Interviewer: The target is a DUF5776 domain-containing protein from Listeria monocytogenes.

Target sequence: TLLAKLKAGKPHTPASKNTYYTENPGKIKTLVQCDLYNSVDFTASHKTGGTYPSGTIFTIAGMAKTKGGTPRLKTKSGYFLTANKKFVKKI

Starting nanobody, numbered sequentially: QVQLVESGGGLVQAGGSLRLSCAASGSISHVDSMGWYRQAPGKQRELVAAIDEDGPKGYADSVKGRFTLSRDNAKNTVYLQMNSLKPEDTAVYYCNVDSKGNYWGQGTQVTVSS

Backbone model:
């Protein structure tokens, strides 16, 4: 509900450093099951890089952002992963 | 300032269900993420379930398949549906919202008896 209200025509707001890694964390371990996407836009049609259980380690090659400014992690394989600190942890 | 109020906790027998609600009030301009955490006595607070602003949901391994995080597009509320409850789920459950700041509710007690 809150997310829907904010997405519906709200001005761009910078992503919080409390919520997301905004600089390349180097390596992360997943805290929950995570998917890899071939786009920064995490729609079902872009979910093409596989599904990985909690505890999976990824090396991060760089940072990306959605049009709305949400940070994403670019893995070494070129797929995108969530940067949300609830779902991934820098190691 | 944002205030979060959890409700829906209580005492329930193992195998039962509860639905937690998180109502937000105050100045909310943008929400990055929302989630539920829990803390049992003597343990560290742990993530239960969370949703990102762009739609992905995540669940702790211990609750996956039993708990469902949802929202109502017409309401200013998110929910945690907890099914097949176990004594191990006994804890204080906290709603968390990441926005300009990191906001926490005061918690609601869930007690699951065997």
């Amino acid at each position: 509900t809150l997310l829907a209200k904010l997405k519906a025509g709200k001005p761009h707001t910078p992503a919080s450093k409390n919520t997301y890694y905004t600089e390349n964390p180097g390596k992360i371990k997943t805290l929950v099951q995570c998917d890899l996407y071939n786009s920064v836009d995490f729609t079902a049609s872009h979910k093409t890089g596989g599904t990985y259980p909690s505890g999976t380690i990824f090396t991060i090659a760089g940072m990306a952002k959605t049009k709305g400014g949400t940070p994403r992690l670019k893995t070494k394989s070129g797929y995108f992963l969530t940067a949300n600190k609830k779902f991934v942890k820098k190691i | 300032q944002v205030q979060l109020v959890e409700s829906g906790g209580g005492l329930v027998q193992a195998g039962g269900s509860l639905r937690l609600s998180c109502a937000a009030s105050g100045s909310i301009s943008h929400v990055d993420s929302m989630g539920w955490y829990r803390q049992a006595p003597g343990k560290q607070r742990e993530l239960v379930a969370a949703i990102d602003e762009d739609g992905p949901k995540g669940y702790a391994d211990s609750v996956k398949g039993r708990f469902t995080l949802s929202r109502d597009n017409a309401k200013n509320t998110v929910y945690l549906q907890m099914n097949s409850l176990k004594p191990e789920d006994t804890a204080v459950y906290y709603c968390n919202v990441d926005s300009k700041g990191n906001y926490w509710g005061q918690g609601t007690q869930v007690t699951v008896s065997s």

Designer: Every structure and binding effect discussed here is predicted by computation, not measured.

Interviewer: What does the first step do, with Asp54Glu in the binder's CDR2 and Asn102Tyr in CDR3?

Designer: It ranks about the same, so the starting design remains the parent, the best so far. The longer Glu54 hydrogen-bonds to target Thr66 as well as Thr70 but loses the salt bridge to Arg72. Tyr102 gains packing and a hydrogen bond at target Asn18, so gains and losses may cancel.

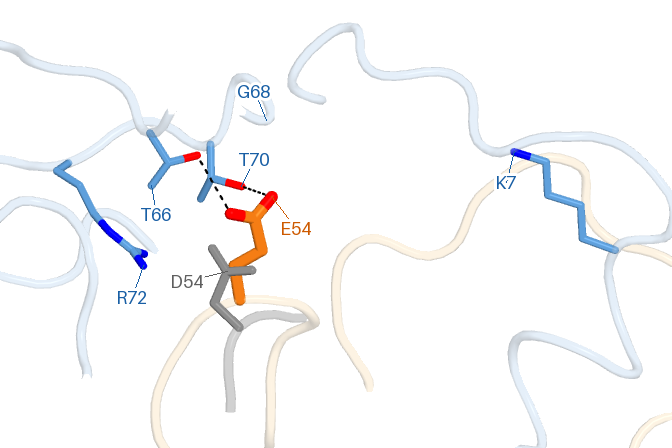
Asp54Glu near target Thr66, Thr70 and Arg72, with the old side chain gray, the new one orange and target residues blue. Dashes in these pictures mark polar contacts in a single prediction; the text counts only contacts that most of the models share.

Interviewer: And Val31Ile in CDR1 with Asp54Arg and, in CDR3, Asp98Phe?

Designer: Computed binding goes down sharply, and the binder has no reliable placement. The parent's Asp54 and Asp98 form salt bridges with target Arg72 and Lys86, respectively. Removing both acids and putting a positive charge near Arg72 is a plausible cause.

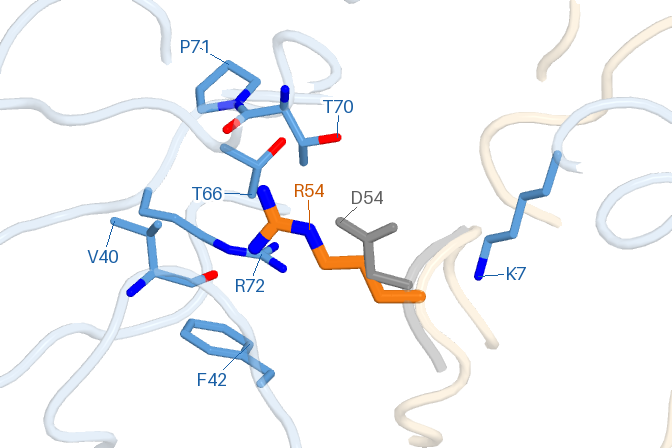
Asp54Arg overlaid on the parent's pose, near target Thr70 and Arg72.

Interviewer: What about one substitution per loop: Ser29Tyr, Glu53Thr and Asp98Tyr?

Designer: That ranks far worse, with no dependable complex to inspect. It replaces Glu53, which hydrogen-bonds to target Thr70, and again puts a ring where an acid pairs with target Lys86. Position 98 may lack room, but no substitution is isolated.

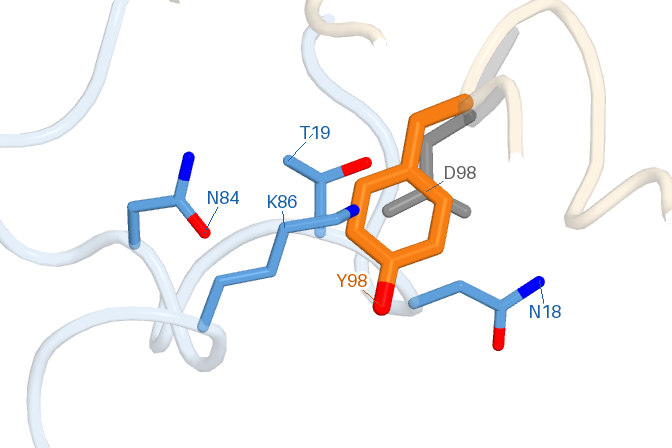
Asp98Tyr overlaid on the parent's pose, near target Asn18, Thr19 and Lys86.

Interviewer: How does Val31Ile fare alongside Ser99Gly and Lys100His in CDR3?

Designer: The modelled interface improves, and all three carry forward. Where Ser99 only grazes target Ser16, Gly99 bonds to it through its backbone, perhaps because glycine lets the loop bend closer. His100 rests against target Thr13, whereas lysine has no steady partner. Ile31 keeps target Leu6 but loses Leu2. The credit belongs to the group.

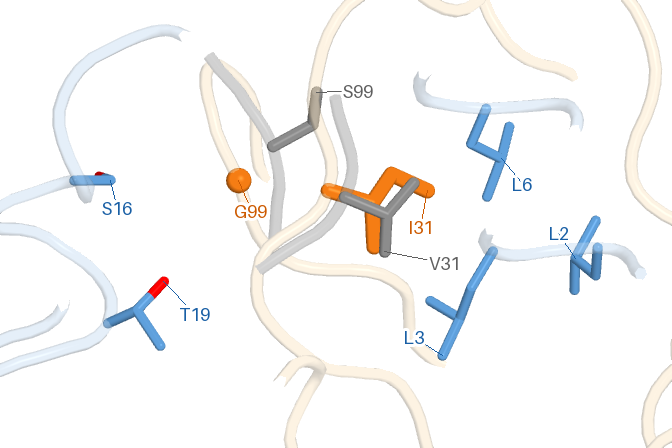
Val31Ile and Ser99Gly with target Leu2, Leu6 and Ser16.

Interviewer: What happens with Gly58Leu in CDR2?

Designer: It ranks lower than the new parent. Leucine settles against target Val32 and Phe87, which glycine hardly reaches, but binder Asp52 loses its hydrogen bond to target Asn84. The extra hydrophobic contact seems not to repay the disturbed polar one.

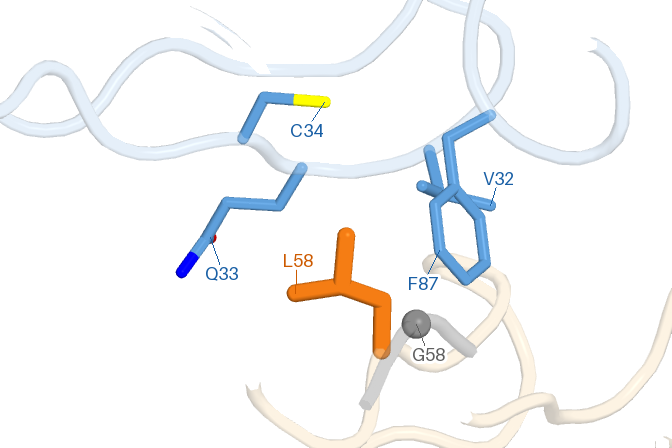
Gly58Leu beside target Val32 and Phe87.

Interviewer: And Asp32Tyr in CDR1, with Asp54Glu and Tyr59Leu in CDR2?

Designer: The modelled interface deteriorates badly, leaving the pose uncertain. The parent's Asp32 hydrogen-bonds to target Thr19 and the Ser16 backbone, and a bulky ring may not fit that polar site. The other substitutions could also contribute.

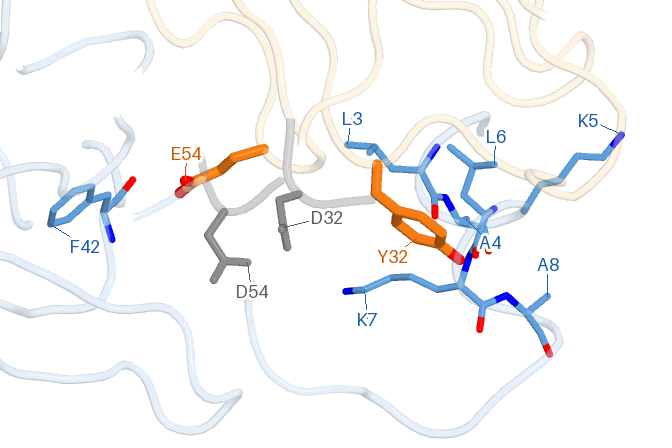
Asp32Tyr and Asp54Glu overlaid on the parent's pose, with target Leu3, Lys7 and Phe42.

Interviewer: What if Asp54Glu comes with Ile31Tyr?

Designer: This ranks far lower, with no trustworthy pose. Ile31 lies against target Leu6, where tyrosine may be too large, while glutamate may disturb the contacts with target Thr70 and Arg72. Asp54Glu is tolerated in the first step, which points toward tyrosine, though the backgrounds differ.

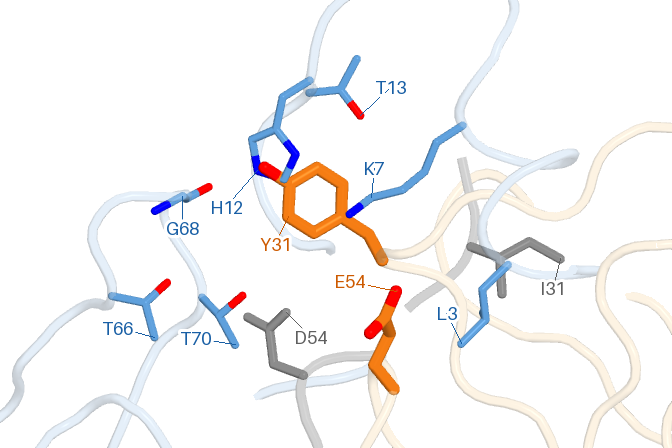
Asp54Glu and Ile31Tyr overlaid on the parent's pose, with target Leu3, Thr13 and Thr70.

Interviewer: What does Glu53Met in CDR2 do alone?

Designer: Computed binding goes up, making this the parent. Glu53 by now only brushes target Leu3 and Lys7, and methionine finds no lasting contact. Binder Ser33 switches its hydrogen bond from target Lys86 to Asn84, and binder Asp98 loses one to target Thr19. These contacts do not clearly explain the gain.

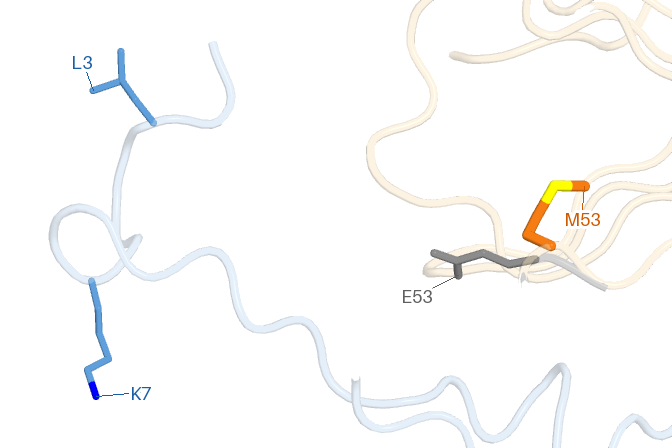
Glu53Met near target Leu3 and Lys7.

Interviewer: How about Asp32Asn, Asp54Glu and Gly99Leu together?

Designer: They rank worse. Asn32 preserves the aspartate's contacts, but Glu54 gives up the salt bridge to target Arg72, and Leu99 loses the backbone hydrogen bond to target Ser16. Either the longer acid or a less flexible loop could be responsible.

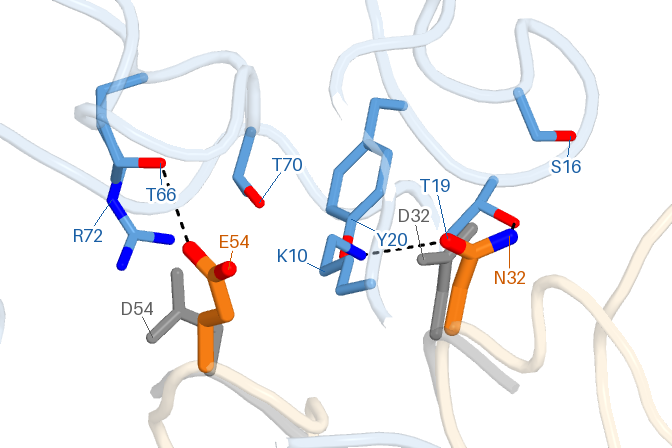
Asp54Glu and Asp32Asn with target Thr19, Tyr20, Thr70 and Arg72.

Interviewer: And Ser33Leu in CDR1, Asp54Tyr, and Asn96Trp in CDR3?

Designer: Computed binding drops steeply, and no convincing pose emerges. In the parent, these small polar residues hydrogen-bond to target Asn84, Thr70 and Lys86, respectively. Larger, more hydrophobic replacements probably break those bonds and crowd the surface.

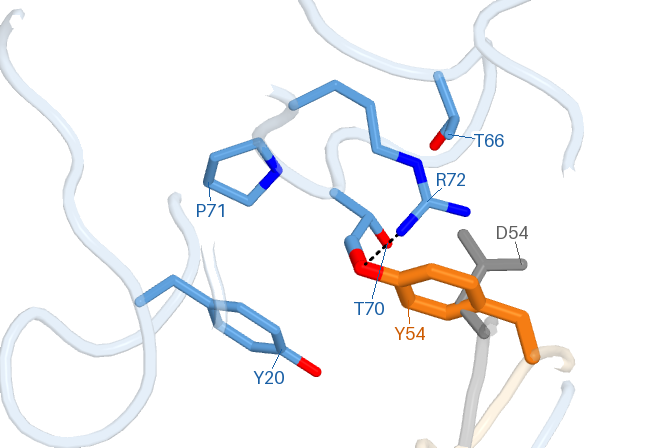
Asp54Tyr with target Tyr20, Thr70 and Arg72.

Interviewer: What comes of Ile51Leu in CDR2?

Designer: The ranking is essentially unchanged, and the parent stays. Both isomers merely skim target Phe87, so moving the side chain's branch has little contact to alter.

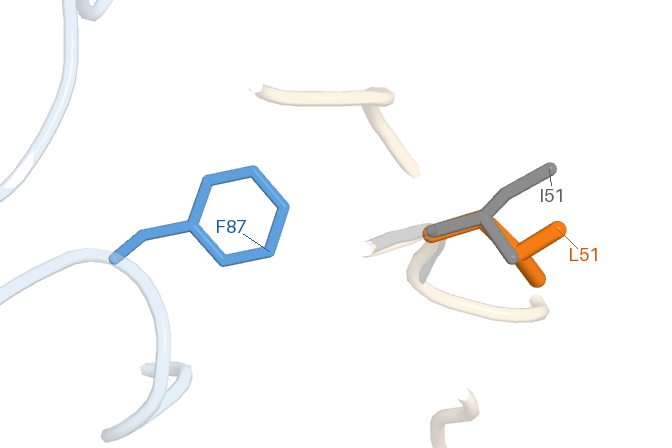
Ile51Leu beside target Phe87.

Interviewer: What about Gly26Ser in CDR1 with Asp98Ser?

Designer: The pair ranks higher and carries forward. Ser98 trades the salt bridge with target Lys86 for hydrogen bonds to Lys86 and Thr19, and fits against Asn18. Binder Ser33 and Asn96 now press against that lysine, and the binder's His100 backbone bonds to target Asn18. The smaller residue may let the loop seat more closely. Position 26 has no stable target contact either way, so Ser98 is the likelier contributor, though it is not tested alone.

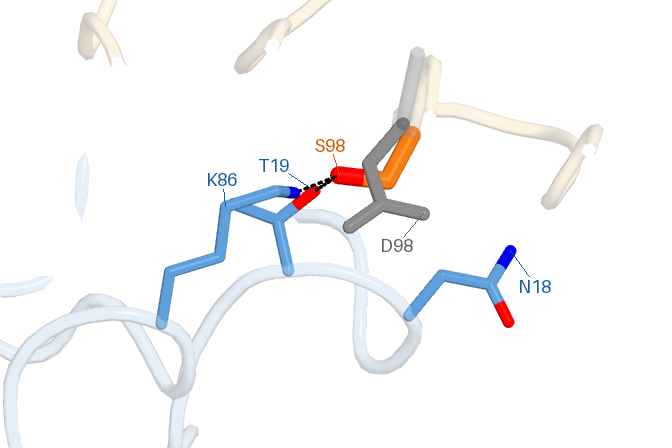
Asp98Ser with target Asn18, Thr19 and Lys86.

Interviewer: How do Met34Ile and Gly35Asn in CDR1 fare with Gly101Asn in CDR3?

Designer: The modelled interface deteriorates. Ile34 makes no steady contact and Asn35 meets target Lys86, but the pose shifts, and binder Ser33, Ala50 and Asn96 lose their packing against that lysine. Asn101 also loses glycine's backbone bond to target Asn18. Added bulk at the glycines may displace the binder.

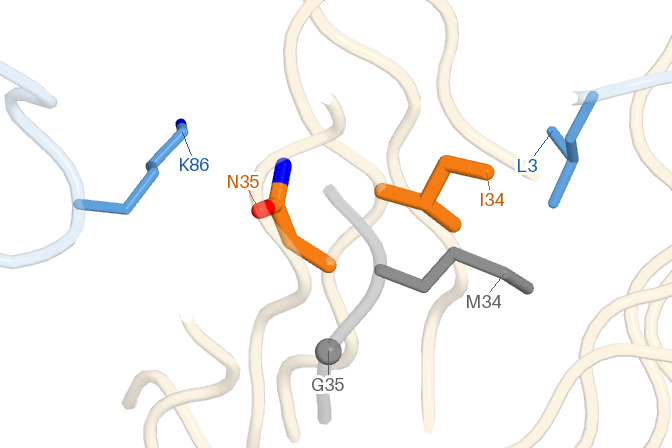
Met34Ile and Gly35Asn with target Leu3 and Lys86.

Interviewer: And Gly99Glu with Gly101Ala?

Designer: This ranks lower. Both positions keep their backbone hydrogen bonds, yet the binder moves, its His100 loses the bond to target Asn18, and its Ser33 slips off target Lys86. The glycines may matter for the loop shape they allow.

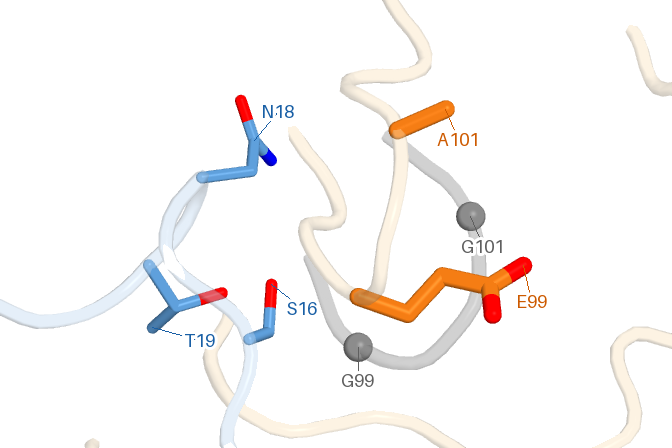
Gly99Glu and Gly101Ala with target Ser16, Asn18 and Thr19.

Interviewer: What do Asp32Met, Gly58Met and His100Thr do?

Designer: Computed binding goes down. In a shifted pose, Met58 gains packing against target Val32 and Phe87, and Thr100 against target Ala15. Met32 still touches target Ser16 and Thr19 but loses aspartate's hydrogen bonds to them. As with Gly58Leu, added packing appears a poor exchange for polar bonds.

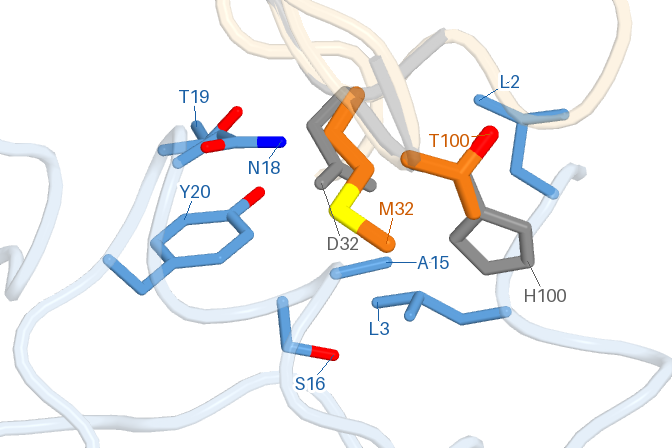
Asp32Met and His100Thr with target Ala15, Ser16, Thr19 and Tyr20.

Interviewer: What about Asp54Thr by itself?

Designer: It ranks far worse, and the binder cannot be placed reliably. Asp54 hydrogen-bonds to target Thr70 and holds target Arg72 through both a backbone bond and a salt bridge. Threonine is small and polar but branched and uncharged, suggesting that aspartate's charge and shape matter. Here the loss traces to a single substitution.

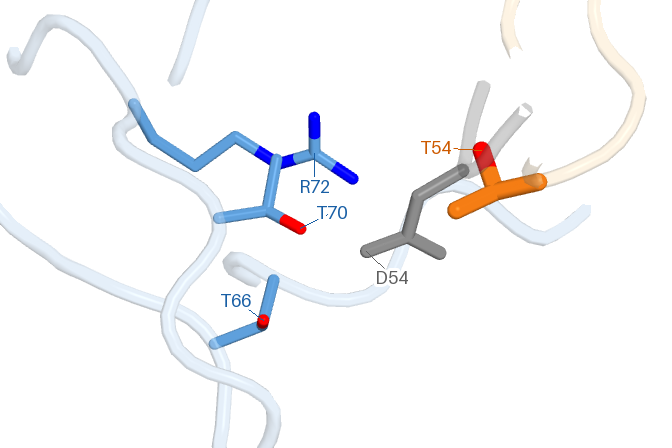
Asp54Thr overlaid on the parent's pose, near target Thr66, Thr70 and Arg72.

Interviewer: And Asp54Trp by itself?

Designer: The modelled interface deteriorates severely. The binder adopts a different pose in which Trp54 has no consistent partner. A large neutral ring apparently cannot replace the acid's hold on target Thr70 and Arg72.

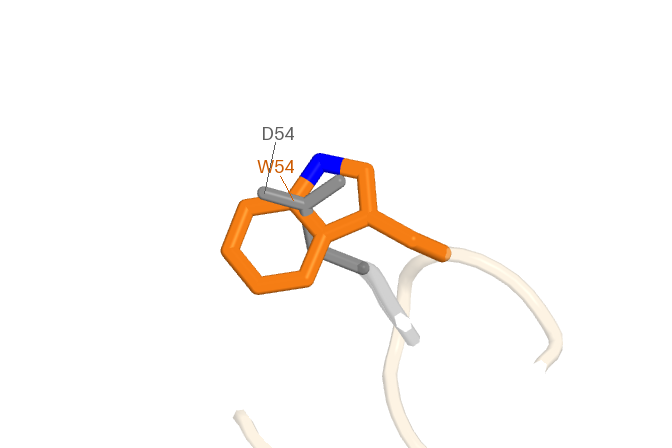
Asp54Trp, with the parent binder overlaid on the new pose.

Interviewer: How does Ile51Leu fare with Tyr59Arg and Asn96Leu?

Designer: It ranks much lower, without a credible pose. Leu96 cannot make asparagine's side-chain hydrogen bond to target Lys86, and Arg59 adds charge where tyrosine grazes target Val32. Since Ile51Leu alone makes little difference on an earlier parent, those two are the likelier causes.

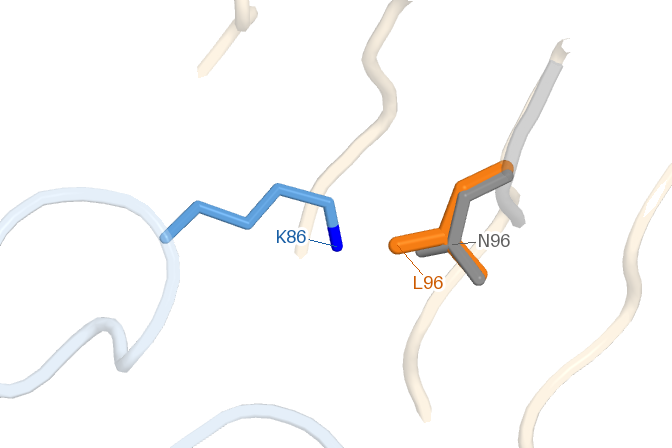
Asn96Leu overlaid on the parent's pose, beside target Lys86.

Interviewer: What happens with Asp32Glu and Gly35Thr?

Designer: Computed binding holds about level, so the parent stays. Glu32 keeps the hydrogen bonds to target Ser16 and Thr19 and reaches Ala15. Thr35 scarcely meets target Lys86, which gains a hydrogen bond from binder Tyr37 but loses packing from binder Ser33, Ala50 and Asn96. These effects may offset each other.

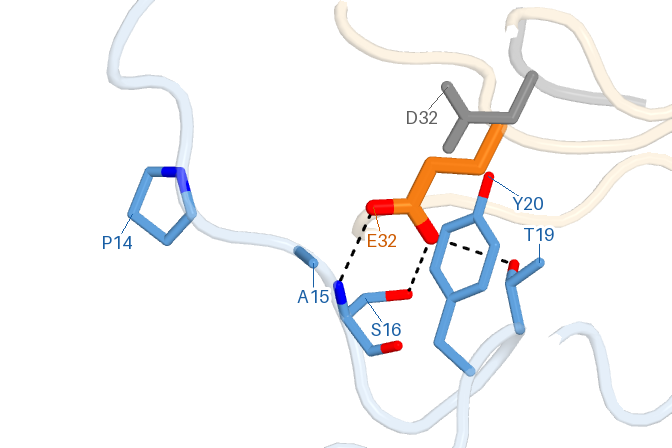
Asp32Glu with target Ala15, Ser16, Thr19 and Tyr20.

Interviewer: Which design is best overall?

Designer: The one carrying Gly26Ser, Val31Ile, Glu53Met, Asp98Ser, Ser99Gly and Lys100His. It ranks far better than the start, and its interface is predicted with confidence.

Its sequence: QVQLVESGGGLVQAGGSLRLSCAASSSISHIDSMGWYRQAPGKQRELVAAIDMDGPKGYADSVKGRFTLSRDNAKNTVYLQMNSLKPEDTAVYYCNVSGHGNYWGQGTQVTVSS

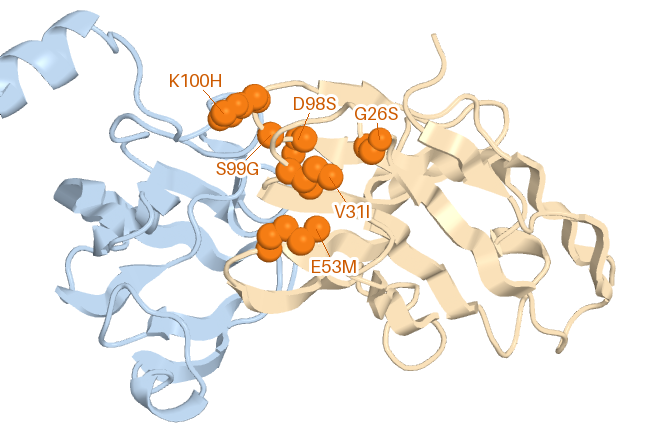
The final complex, with the target pale blue, the binder pale orange and side chains that differ from the start as orange spheres.

Interviewer: What does this target want from a binder?

Designer: The predictions favor a close, largely polar fit. The clearest preference is aspartate at binder position 54, facing target Thr70 and Arg72. Glutamate there is at best tolerated, while threonine and tryptophan each sharply reduce computed binding. Position 32 appears to suit a hydrogen-bonding side chain, such as aspartate or glutamate, against target Ser16 and Thr19.

Around target Tyr20, Asn84 and Lys86, the favored design uses small polar residues, binder Ser33, Asp52, Asn96 and Ser98, supported by packing from its Tyr37 and Ala50. A salt bridge to Lys86 seems dispensable. Glycines at 99 and 101 appear to help the CDR3 backbone follow target Ser16 and Asn18. Framework Asp61 and Lys64 bond to target Ser54 and Gln33, though their importance is untested.

The predictions argue against replacing these small residues with aromatic or bulky hydrophobic ones, and against gaining packing at position 58 at the expense of hydrogen bonds elsewhere. Outside positions 54 and 58, those warnings rest on combined substitutions and are less certain.